The target is a cyclophilin-like domain-containing protein from Bacillota, and the sequence used here may represent a single domain of it.

Target sequence: MKITVGDYELLATFEDNPSARAFQELLAQGPLTVSMEDYGGFEKVGPLGTTLTRSDTSITTQPGDVILYQGNQITIYYGTNSWTFTRLAKIDDPTDLQAKLGEGTVQVTFSLA

The site lies mostly on strands, which contribute target residues E37 to Y39, F42, V45 to P47, Y69, Q73, S82 and W83, while loops add G40, G41 and N81. The binder is a nanobody (VHH).

Starting design: QLQLVESGGGLVQPGGSLRLSCEASGFTLSDYDNGWYRQAPGKQRELVAFIFVNGNTNYADSVKGRFTISRDNAKNTVYLQMNSLRPEDTAIYYCAAWSLIDDDVTSYWGKGTPVTVSS

Modelled complex:
Amino acid sequence: MKITVGDYELLATFEDNPSARAFQELLAQGPLTVSMEDYGGFEKVGPLGTTLTRSDTSITTQPGDVILYQGNQITIYYGTNSWTFTRLAKIDDPTDLQAKLGEGTVQVTFSLA
Amino acid sequence: QLQLVESGGGLVQPGGSLRLSCEASGFTLSDYDNGWYRQAPGKQRELVAFIFVNGNTNYADSVKGRFTISRDNAKNTVYLQMNSLRPEDTAIYYCAAWSLIDDDVTSYWGKGTPVTVSS
Repeated sequence: MKITVGDYELLATFEDNPSARAFQELLAQGPLTVSMEDYGGFEKVGPLGTTLTRSDTSITTQPGDVILYQGNQITIYYGTNSWTFTRLAKIDDPTDLQAKLGEGTVQVTFSLA
Repeated sequence: QLQLVESGGGLVQPGGSLRLSCEASGFTLSDYDNGWYRQAPGKQRELVAFIFVNGNTNYADSVKGRFTISRDNAKNTVYLQMNSLRPEDTAIYYCAAWSLIDDDVTSYWGKGTPVTVSS
């Protein structure tokens, strides 16, 4: 998967679960652009625009985790949070991720590499 | 009217302690996720400490073991206990409350309270 924000392109690896496969099938229909906002100073969050099946497990997030929240919210973590989440993918190199994502509301494009 | 008001900042020597308070009016603070943030001159604002509605906490690595976030629901107040203060902790400290409702992030911010750590 490729995640495009501002001038950056970030590569991510899909997780092996039904939800990650459903997301991969969604992206096979074309790139998906999400308007994402900062939450709490540790994540970007935005509406997926559809509902995917959930594969929730207990997770402590790490920088680079791409999370499905409640089936209809997509999140990119640049900090930590411990909750019941579905991990869709992990950014391969999370170095300086918060700075690369930028401040405020940003447009994030998800696509198959 | 929704307000967050920080207090407890000031001048303190290295190794000293301060307790910051953030009182909410117009809403119930414990229904929100709450955070303390700081901004030093010429730097980006950074997360210092965060407390979720469920009571879980998170800290920046630079303050772990020295700072403690807590909440007193009866006083509608969130606290930041700052111990073993260093010159690098000098900043304006901001309190914020966060929620996500109907795909919209809402945040409320205080005006900030300055903290200076100097010998």

Numbering is sequential along each chain and follows no antibody scheme. All structures and outcomes here come from calculation, and none reflects a measured affinity. Each candidate is made from and compared with the baseline, the best design up to that point.

Candidate 1 carries S99A in CDR3, where the serine only grazes target Y39. The edit is predicted to be helpful and enters the baseline. Alanine is just as marginal a contact, and neighboring binder L100 stops resting on target Y39. The contacts do not explain the gain, though a small nonpolar residue may suit the loop's conformation.

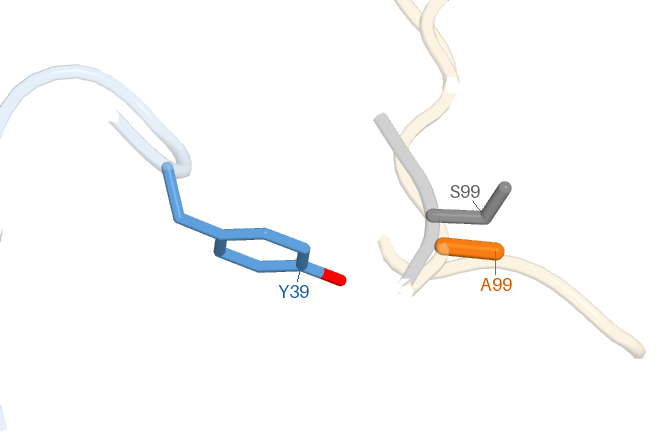
S99A beside target Y39, with the old side chain in gray, the new one in orange and target residues in blue. Only one of the repeated predictions is pictured each time, with dashes for its possible hydrogen bonds; the text counts only contacts that most of the models share.

Candidate 2 makes the edit L100Q at a CDR3 leucine that lies against target Q73. It is predicted to bind more weakly, so leucine stays. Glutamine forms a hydrogen bond to target Q73, but binder D103 loses its own bond to that residue, and binder D33 loses its packing with target Y39. The new polar contact may merely displace an existing one.

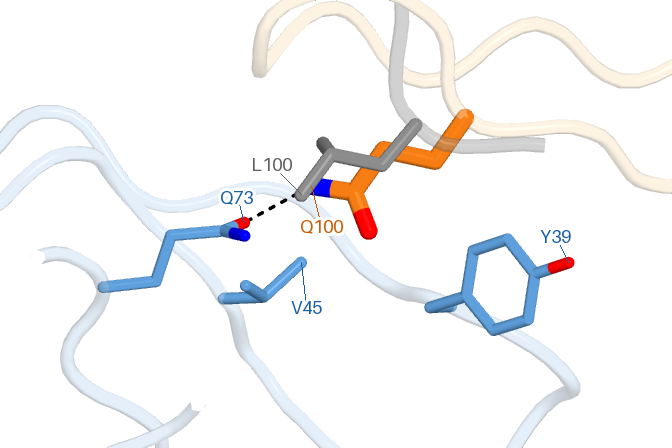
L100Q with target Y39, V45 and Q73.

Candidate 3 combines W98M+D103T in CDR3. W98 covers target Y39 and G40 and hydrogen-bonds to Y39 through its backbone, while D103 touches target P47 and bonds to Q73. The calculation disfavors the pair, and it is dropped. Methionine retains only the packing on target Y39, and threonine touches target P47 and Q73 without a hydrogen bond. Binder L100 gains contact with target V45, but binder V105 loses its backbone bond to target E37, and binder D33 its packing on Y39. Lost hydrogen bonding is a plausible cost, attributable to neither edit alone.

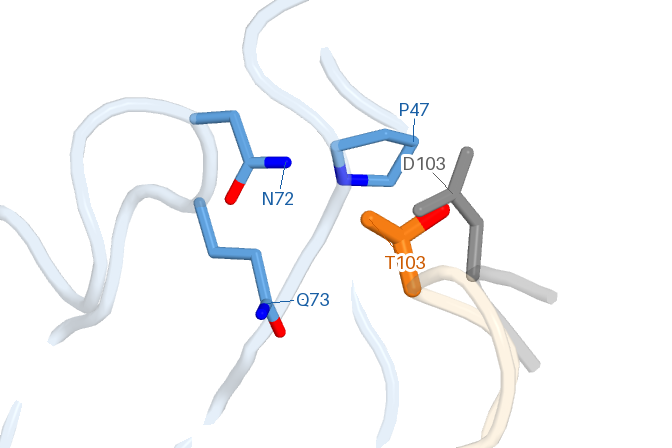
D103T with target P47, N72 and Q73.

In candidate 4, V105L lengthens a CDR3 valine that sits against target E37 and Y39 and bonds to E37 through its backbone. The edit is predicted to be harmful and is not kept. Leucine touches both residues but lacks the bond. Binder L100 gains contact with target Y39 and V45, while binder D33 loses packing. The larger side chain may push the backbone out of position.

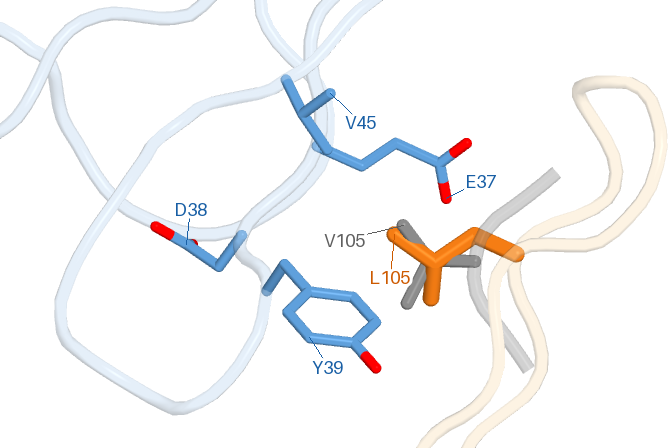
V105L with target E37, D38, Y39 and V45.

Candidate 5 introduces D33Y in CDR1, where aspartate both hydrogen-bonds to target Y39 and lies against it. This candidate is strongly disfavored, leaving the baseline unchanged. The variant cannot be placed reliably on the target, so its contacts are unknown. A bulky ring probably cannot reproduce the short carboxylate's bond.

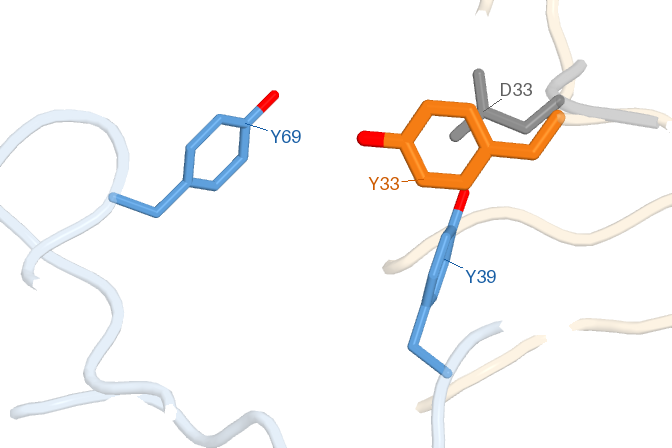
D33Y laid onto the baseline pose, with target Y39 and Y69.

Candidate 6 has N54S, at a CDR2 asparagine in contact with target W83. The edit is predicted to be harmless but brings no advantage, and the baseline keeps asparagine. Serine also meets target W83, suggesting that this contact does not require the amide.

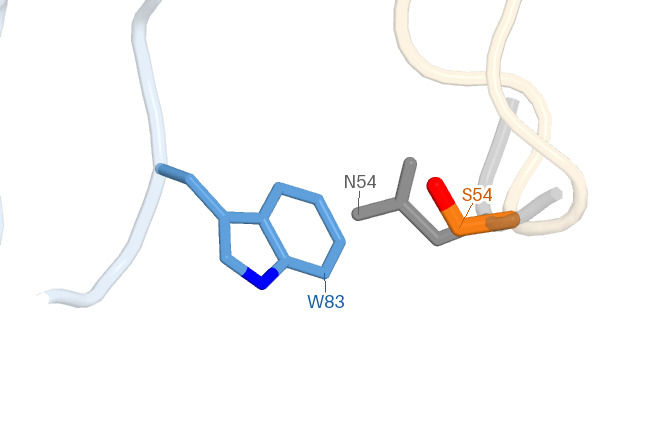
N54S beside target W83.

Candidate 7 pairs F52M+D104S. F52 in CDR2 contacts target F42 and N81, and D104 in CDR3 holds a negative charge near that of target E37. Tighter binding is predicted, and both edits are carried forward. Methionine lies against target W83 instead, while serine only brushes target E37. Relief of charge repulsion, a flexible side chain fitting against the indole ring, or both could account for the gain.

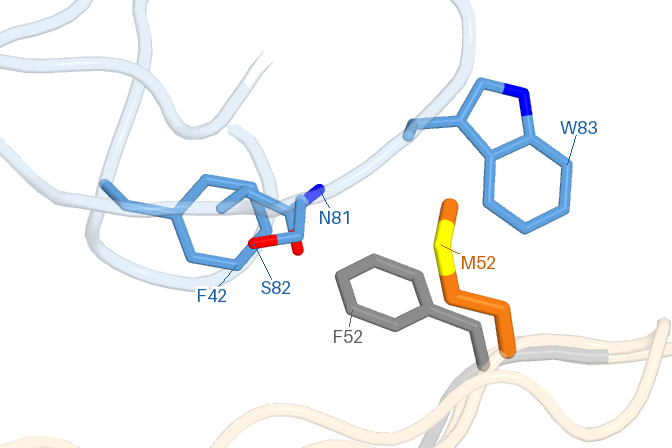
F52M with target F42, N81, S82 and W83.

Candidate 8 applies W98M alone, replacing the tryptophan that spans target Y39 and G40. It is predicted to bind more weakly and is set aside. Methionine preserves the backbone bond and packing with target Y39 but no longer covers G40. New hydrogen bonds from binder Q44 to target E103 and from binder S104 to target E37 apparently do not compensate. Glycine leaves the target backbone exposed, and a flat ring may cover it better than a thin chain.

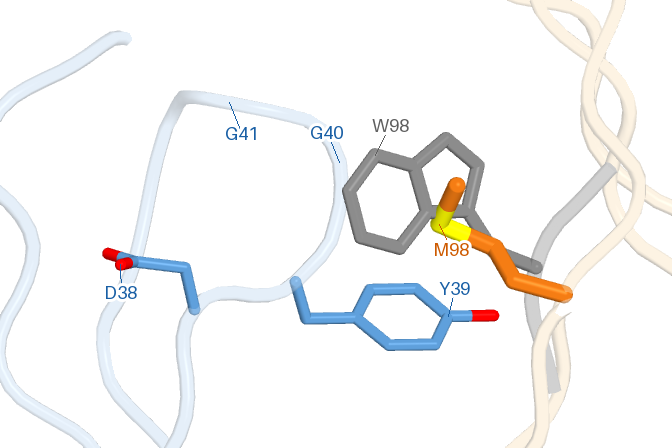
W98M with target D38, Y39, G40 and G41.

Candidate 9 carries F50I+W98F. F50 in CDR2 rests on target G40 and F42, and W98 on target Y39 and G40. Together the edits are predicted to be very harmful, and neither is retained. F98 makes the same kinds of contact as tryptophan, whereas I50 keeps target F42 but loses G40. This points toward position 50, although the pair does not separate the effects.

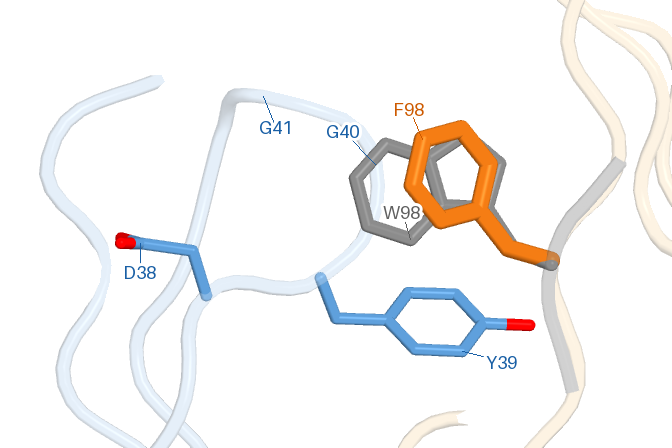
W98F with target D38, Y39, G40 and G41.

In candidate 10, L100F replaces the CDR3 leucine that touches target Q73. The calculation favors this edit, and it joins the baseline. The ring extends across target V45, G46 and P47 while still reaching Q73. Binder N56 gains a hydrogen bond to the backbone of target S82, and binder D103 loses its bond to target Q73. Broader coverage of a largely nonpolar stretch of strand probably outweighs that loss.

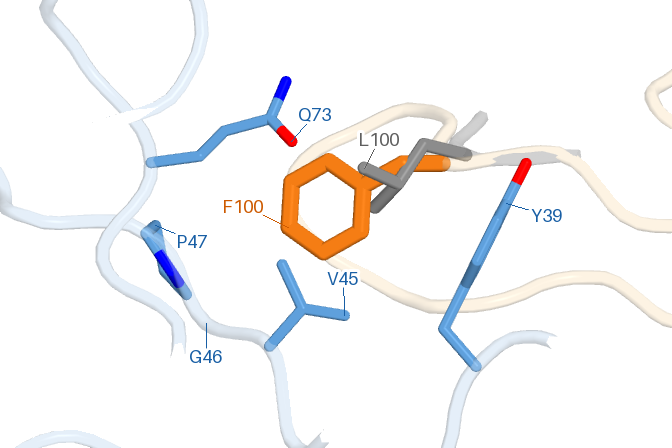
L100F with target Y39, V45, G46, P47 and Q73.

Candidate 11 makes the edit D33I at the CDR1 aspartate bonded to target Y39. Much weaker binding is predicted, and aspartate remains. No dependable model of the complex emerges. Isoleucine's side chain cannot hydrogen-bond, and together with D33Y the result suggests a need for a compact polar partner for target Y39.

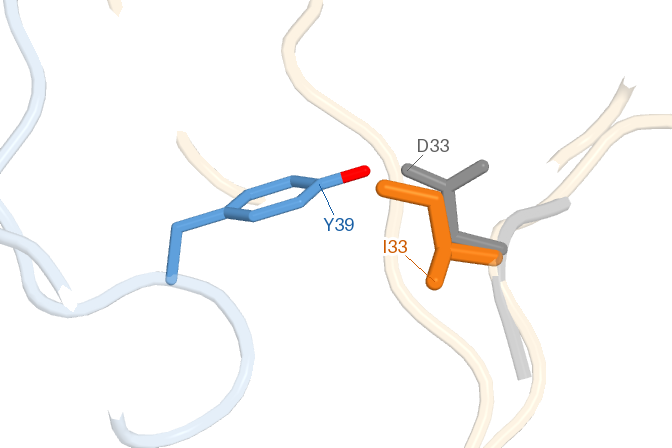
D33I laid onto the baseline pose, with target Y39.

Candidate 12 combines F50V+S104Y, changing the ring over target G40 and F42 and a serine at the fringe of target E37. The combination is strongly disfavored and is discarded. Valine reaches only target F42, and binder framework residue L47 loses its contact there. Y104 hardly engages target E37, so the lost packing around position 50 is the likelier cause.

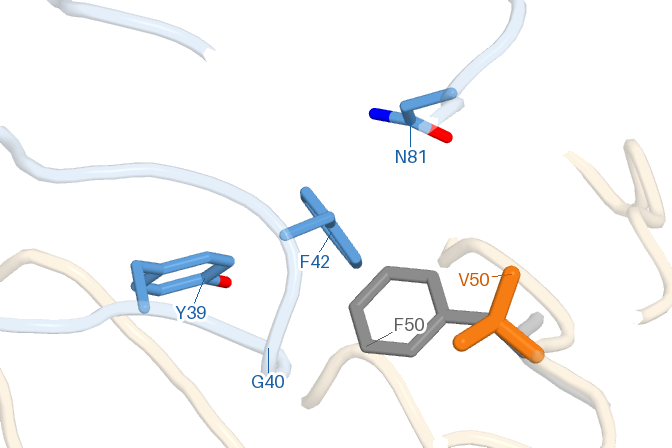
F50V with target Y39, G40, F42 and N81.

Candidate 13 repeats W98M on the baseline that now contains F100, where tryptophan still covers target Y39 and G40. The edit is again predicted to be harmful, and W98 stays. Methionine holds on to target Y39 but gives up G40, and binder M52 parts from target W83. The recurring loss at the glycine supports a role for the broad ring.

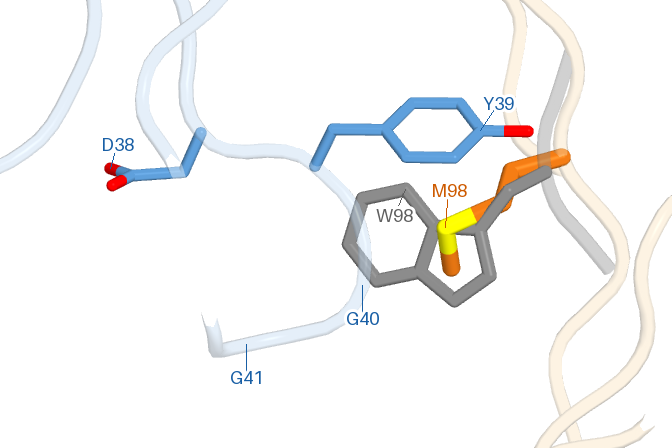
W98M near target D38, Y39, G40 and G41.

Candidate 14 introduces F100I at the ring lying across target V45, G46, P47 and Q73. It is predicted to bind more weakly, so phenylalanine is retained. Isoleucine touches target Y39 and V45, and binder D103 regains its bond to target Q73. Hydrophobicity alone seems insufficient here, since neither isoleucine nor leucine matches the ring's reach.

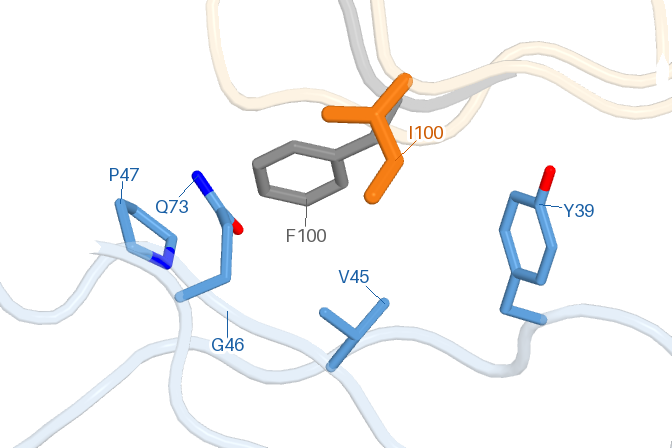
F100I with target Y39, V45, G46, P47 and Q73.

Candidate 15 has F50V alone, at the CDR2 contact with target G40 and F42. The calculation strongly disfavors it, and the baseline stands. Valine again keeps target F42 and loses G40, while binder N58 gains contact with target T80. F50V therefore suffices for a large predicted penalty without S104Y, probably because valine is too short to cover the target loop.

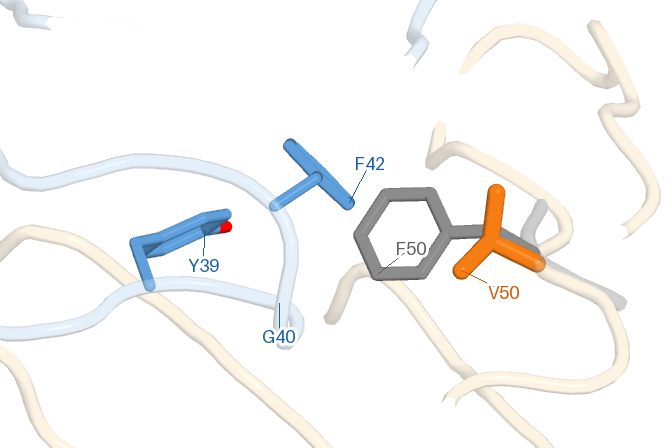
F50V with target Y39, G40 and F42.

In candidate 16, A99I enlarges the CDR3 alanine that lightly brushes target Y39. The edit is predicted to be very harmful and is not adopted. Isoleucine makes no closer contact, while binder W98 loses its backbone bond to target Y39 and binder F100 loses target G46. A bulky branched residue probably distorts the loop that positions these aromatic neighbors.

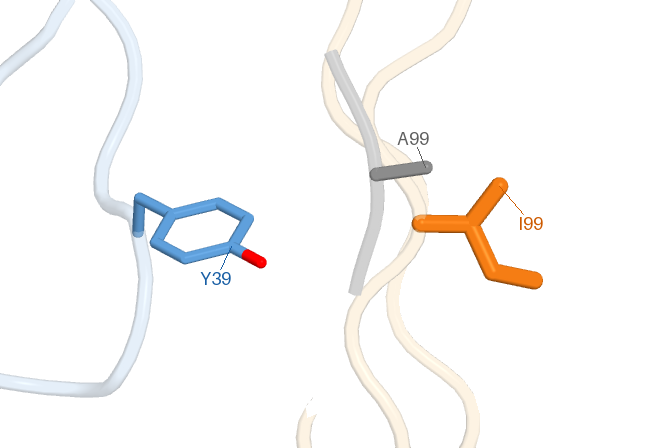
A99I beside target Y39.

Candidate 17 pairs F50Y+N56R in CDR2. F50 contacts target G40 and F42, while N56 bonds to the backbone of target S82 and touches W83. This candidate is predicted to bind much more weakly and is dropped. Tyrosine keeps only target F42, and arginine only target W83. The added hydroxyl may fit poorly by the loop, and arginine may be too long for the backbone bond, but their shares are unresolved.

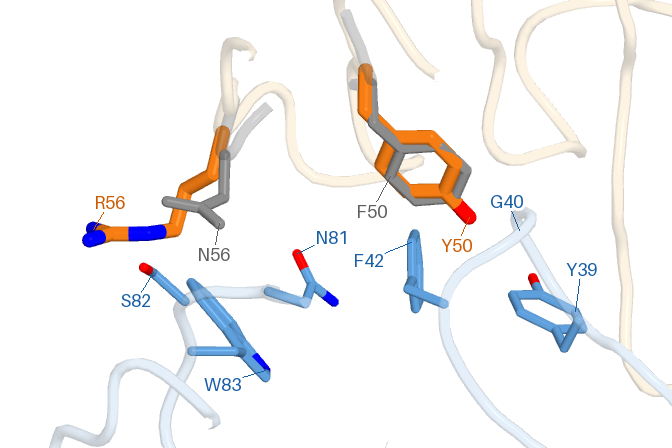
F50Y+N56R with target Y39, G40, F42, N81, S82 and W83.

Candidate 18 carries M52I, at the CDR2 methionine resting on target W83. The edit is disfavored, and methionine remains. Isoleucine loses that contact and only skims target N81 and S82, while binder N56 loses its bond to the target backbone. Branching close to the main chain may fit less well than methionine's longer, flexible side chain.

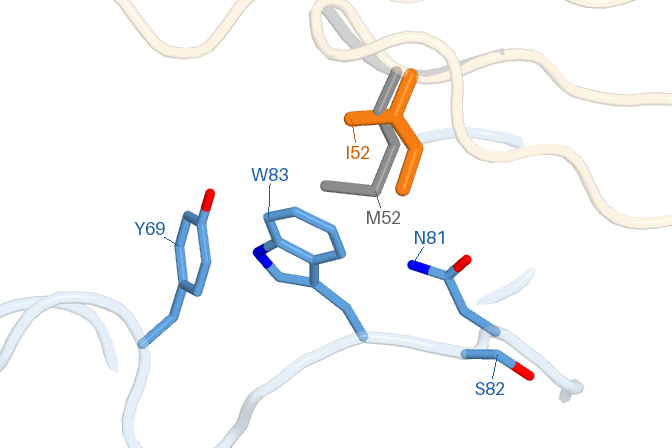
M52I with target Y69, N81, S82 and W83.

Candidate 19 combines F50S+D103A, replacing the ring on target G40 and F42 and the aspartate against target P47. The pair is predicted to be very harmful and is not carried forward. Its placement is too uncertain to assign contacts. Loss of the ring would fit the other results at position 50, but D103A may contribute.

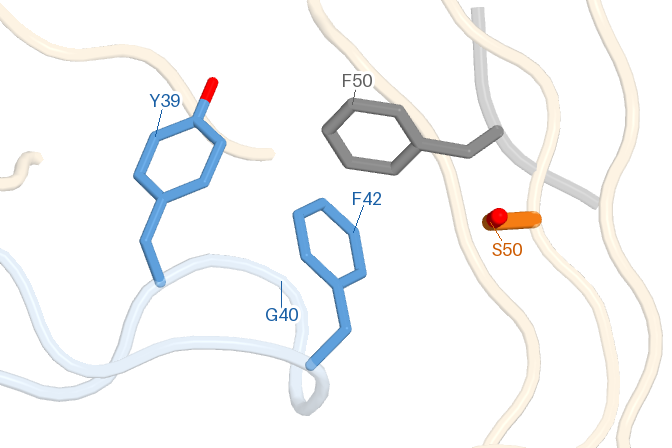
F50S with target Y39, G40 and F42.

The best design overall is candidate 10, which carries F52M+S99A+L100F+D104S. It is predicted to bind much more tightly than the starting design, and its interface is modelled with confidence.

Final sequence: QLQLVESGGGLVQPGGSLRLSCEASGFTLSDYDNGWYRQAPGKQRELVAFIMVNGNTNYADSVKGRFTISRDNAKNTVYLQMNSLRPEDTAIYYCAAWAFIDDSVTSYWGKGTPVTVSS

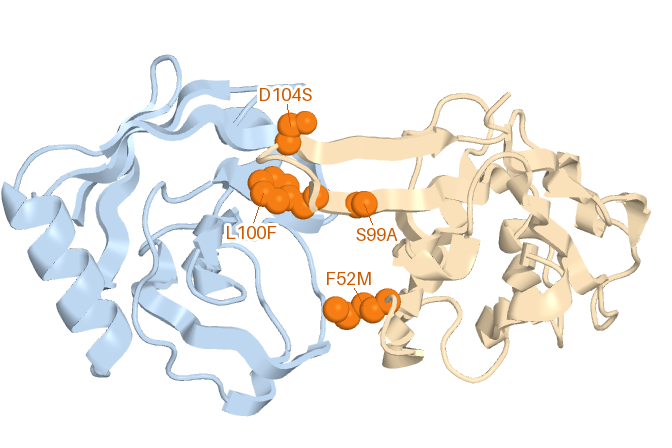
The final complex, with the target in pale blue, the binder in pale orange and side chains that differ from the start as orange spheres.

The predictions favor a binder that surrounds target Y39, G40 and F42. Binder D33 supplies a short hydrogen-bonding side chain to target Y39, and the flat rings of binder F50 and W98 cover target G40, whose backbone also bonds to binder framework residue Y37. Binder W98 and V105 add backbone bonds to target Y39 and E37, respectively. Around this core, the calculation prefers phenylalanine at binder position 100 over target V45 to P47, with a small alanine at binder position 99. Binder M52 and N56 engage target W83 and S82, and binder position 54 accepts asparagine or serine. A neutral serine at binder position 104, near target E37, is favored in combination with M52.

The predictions argue most strongly against shrinking binder F50, replacing D33 with a bulky or nonpolar residue, and crowding position 99. They also disfavor methionine at binder position 98, glutamine or isoleucine at 100, isoleucine at 52 and leucine at 105.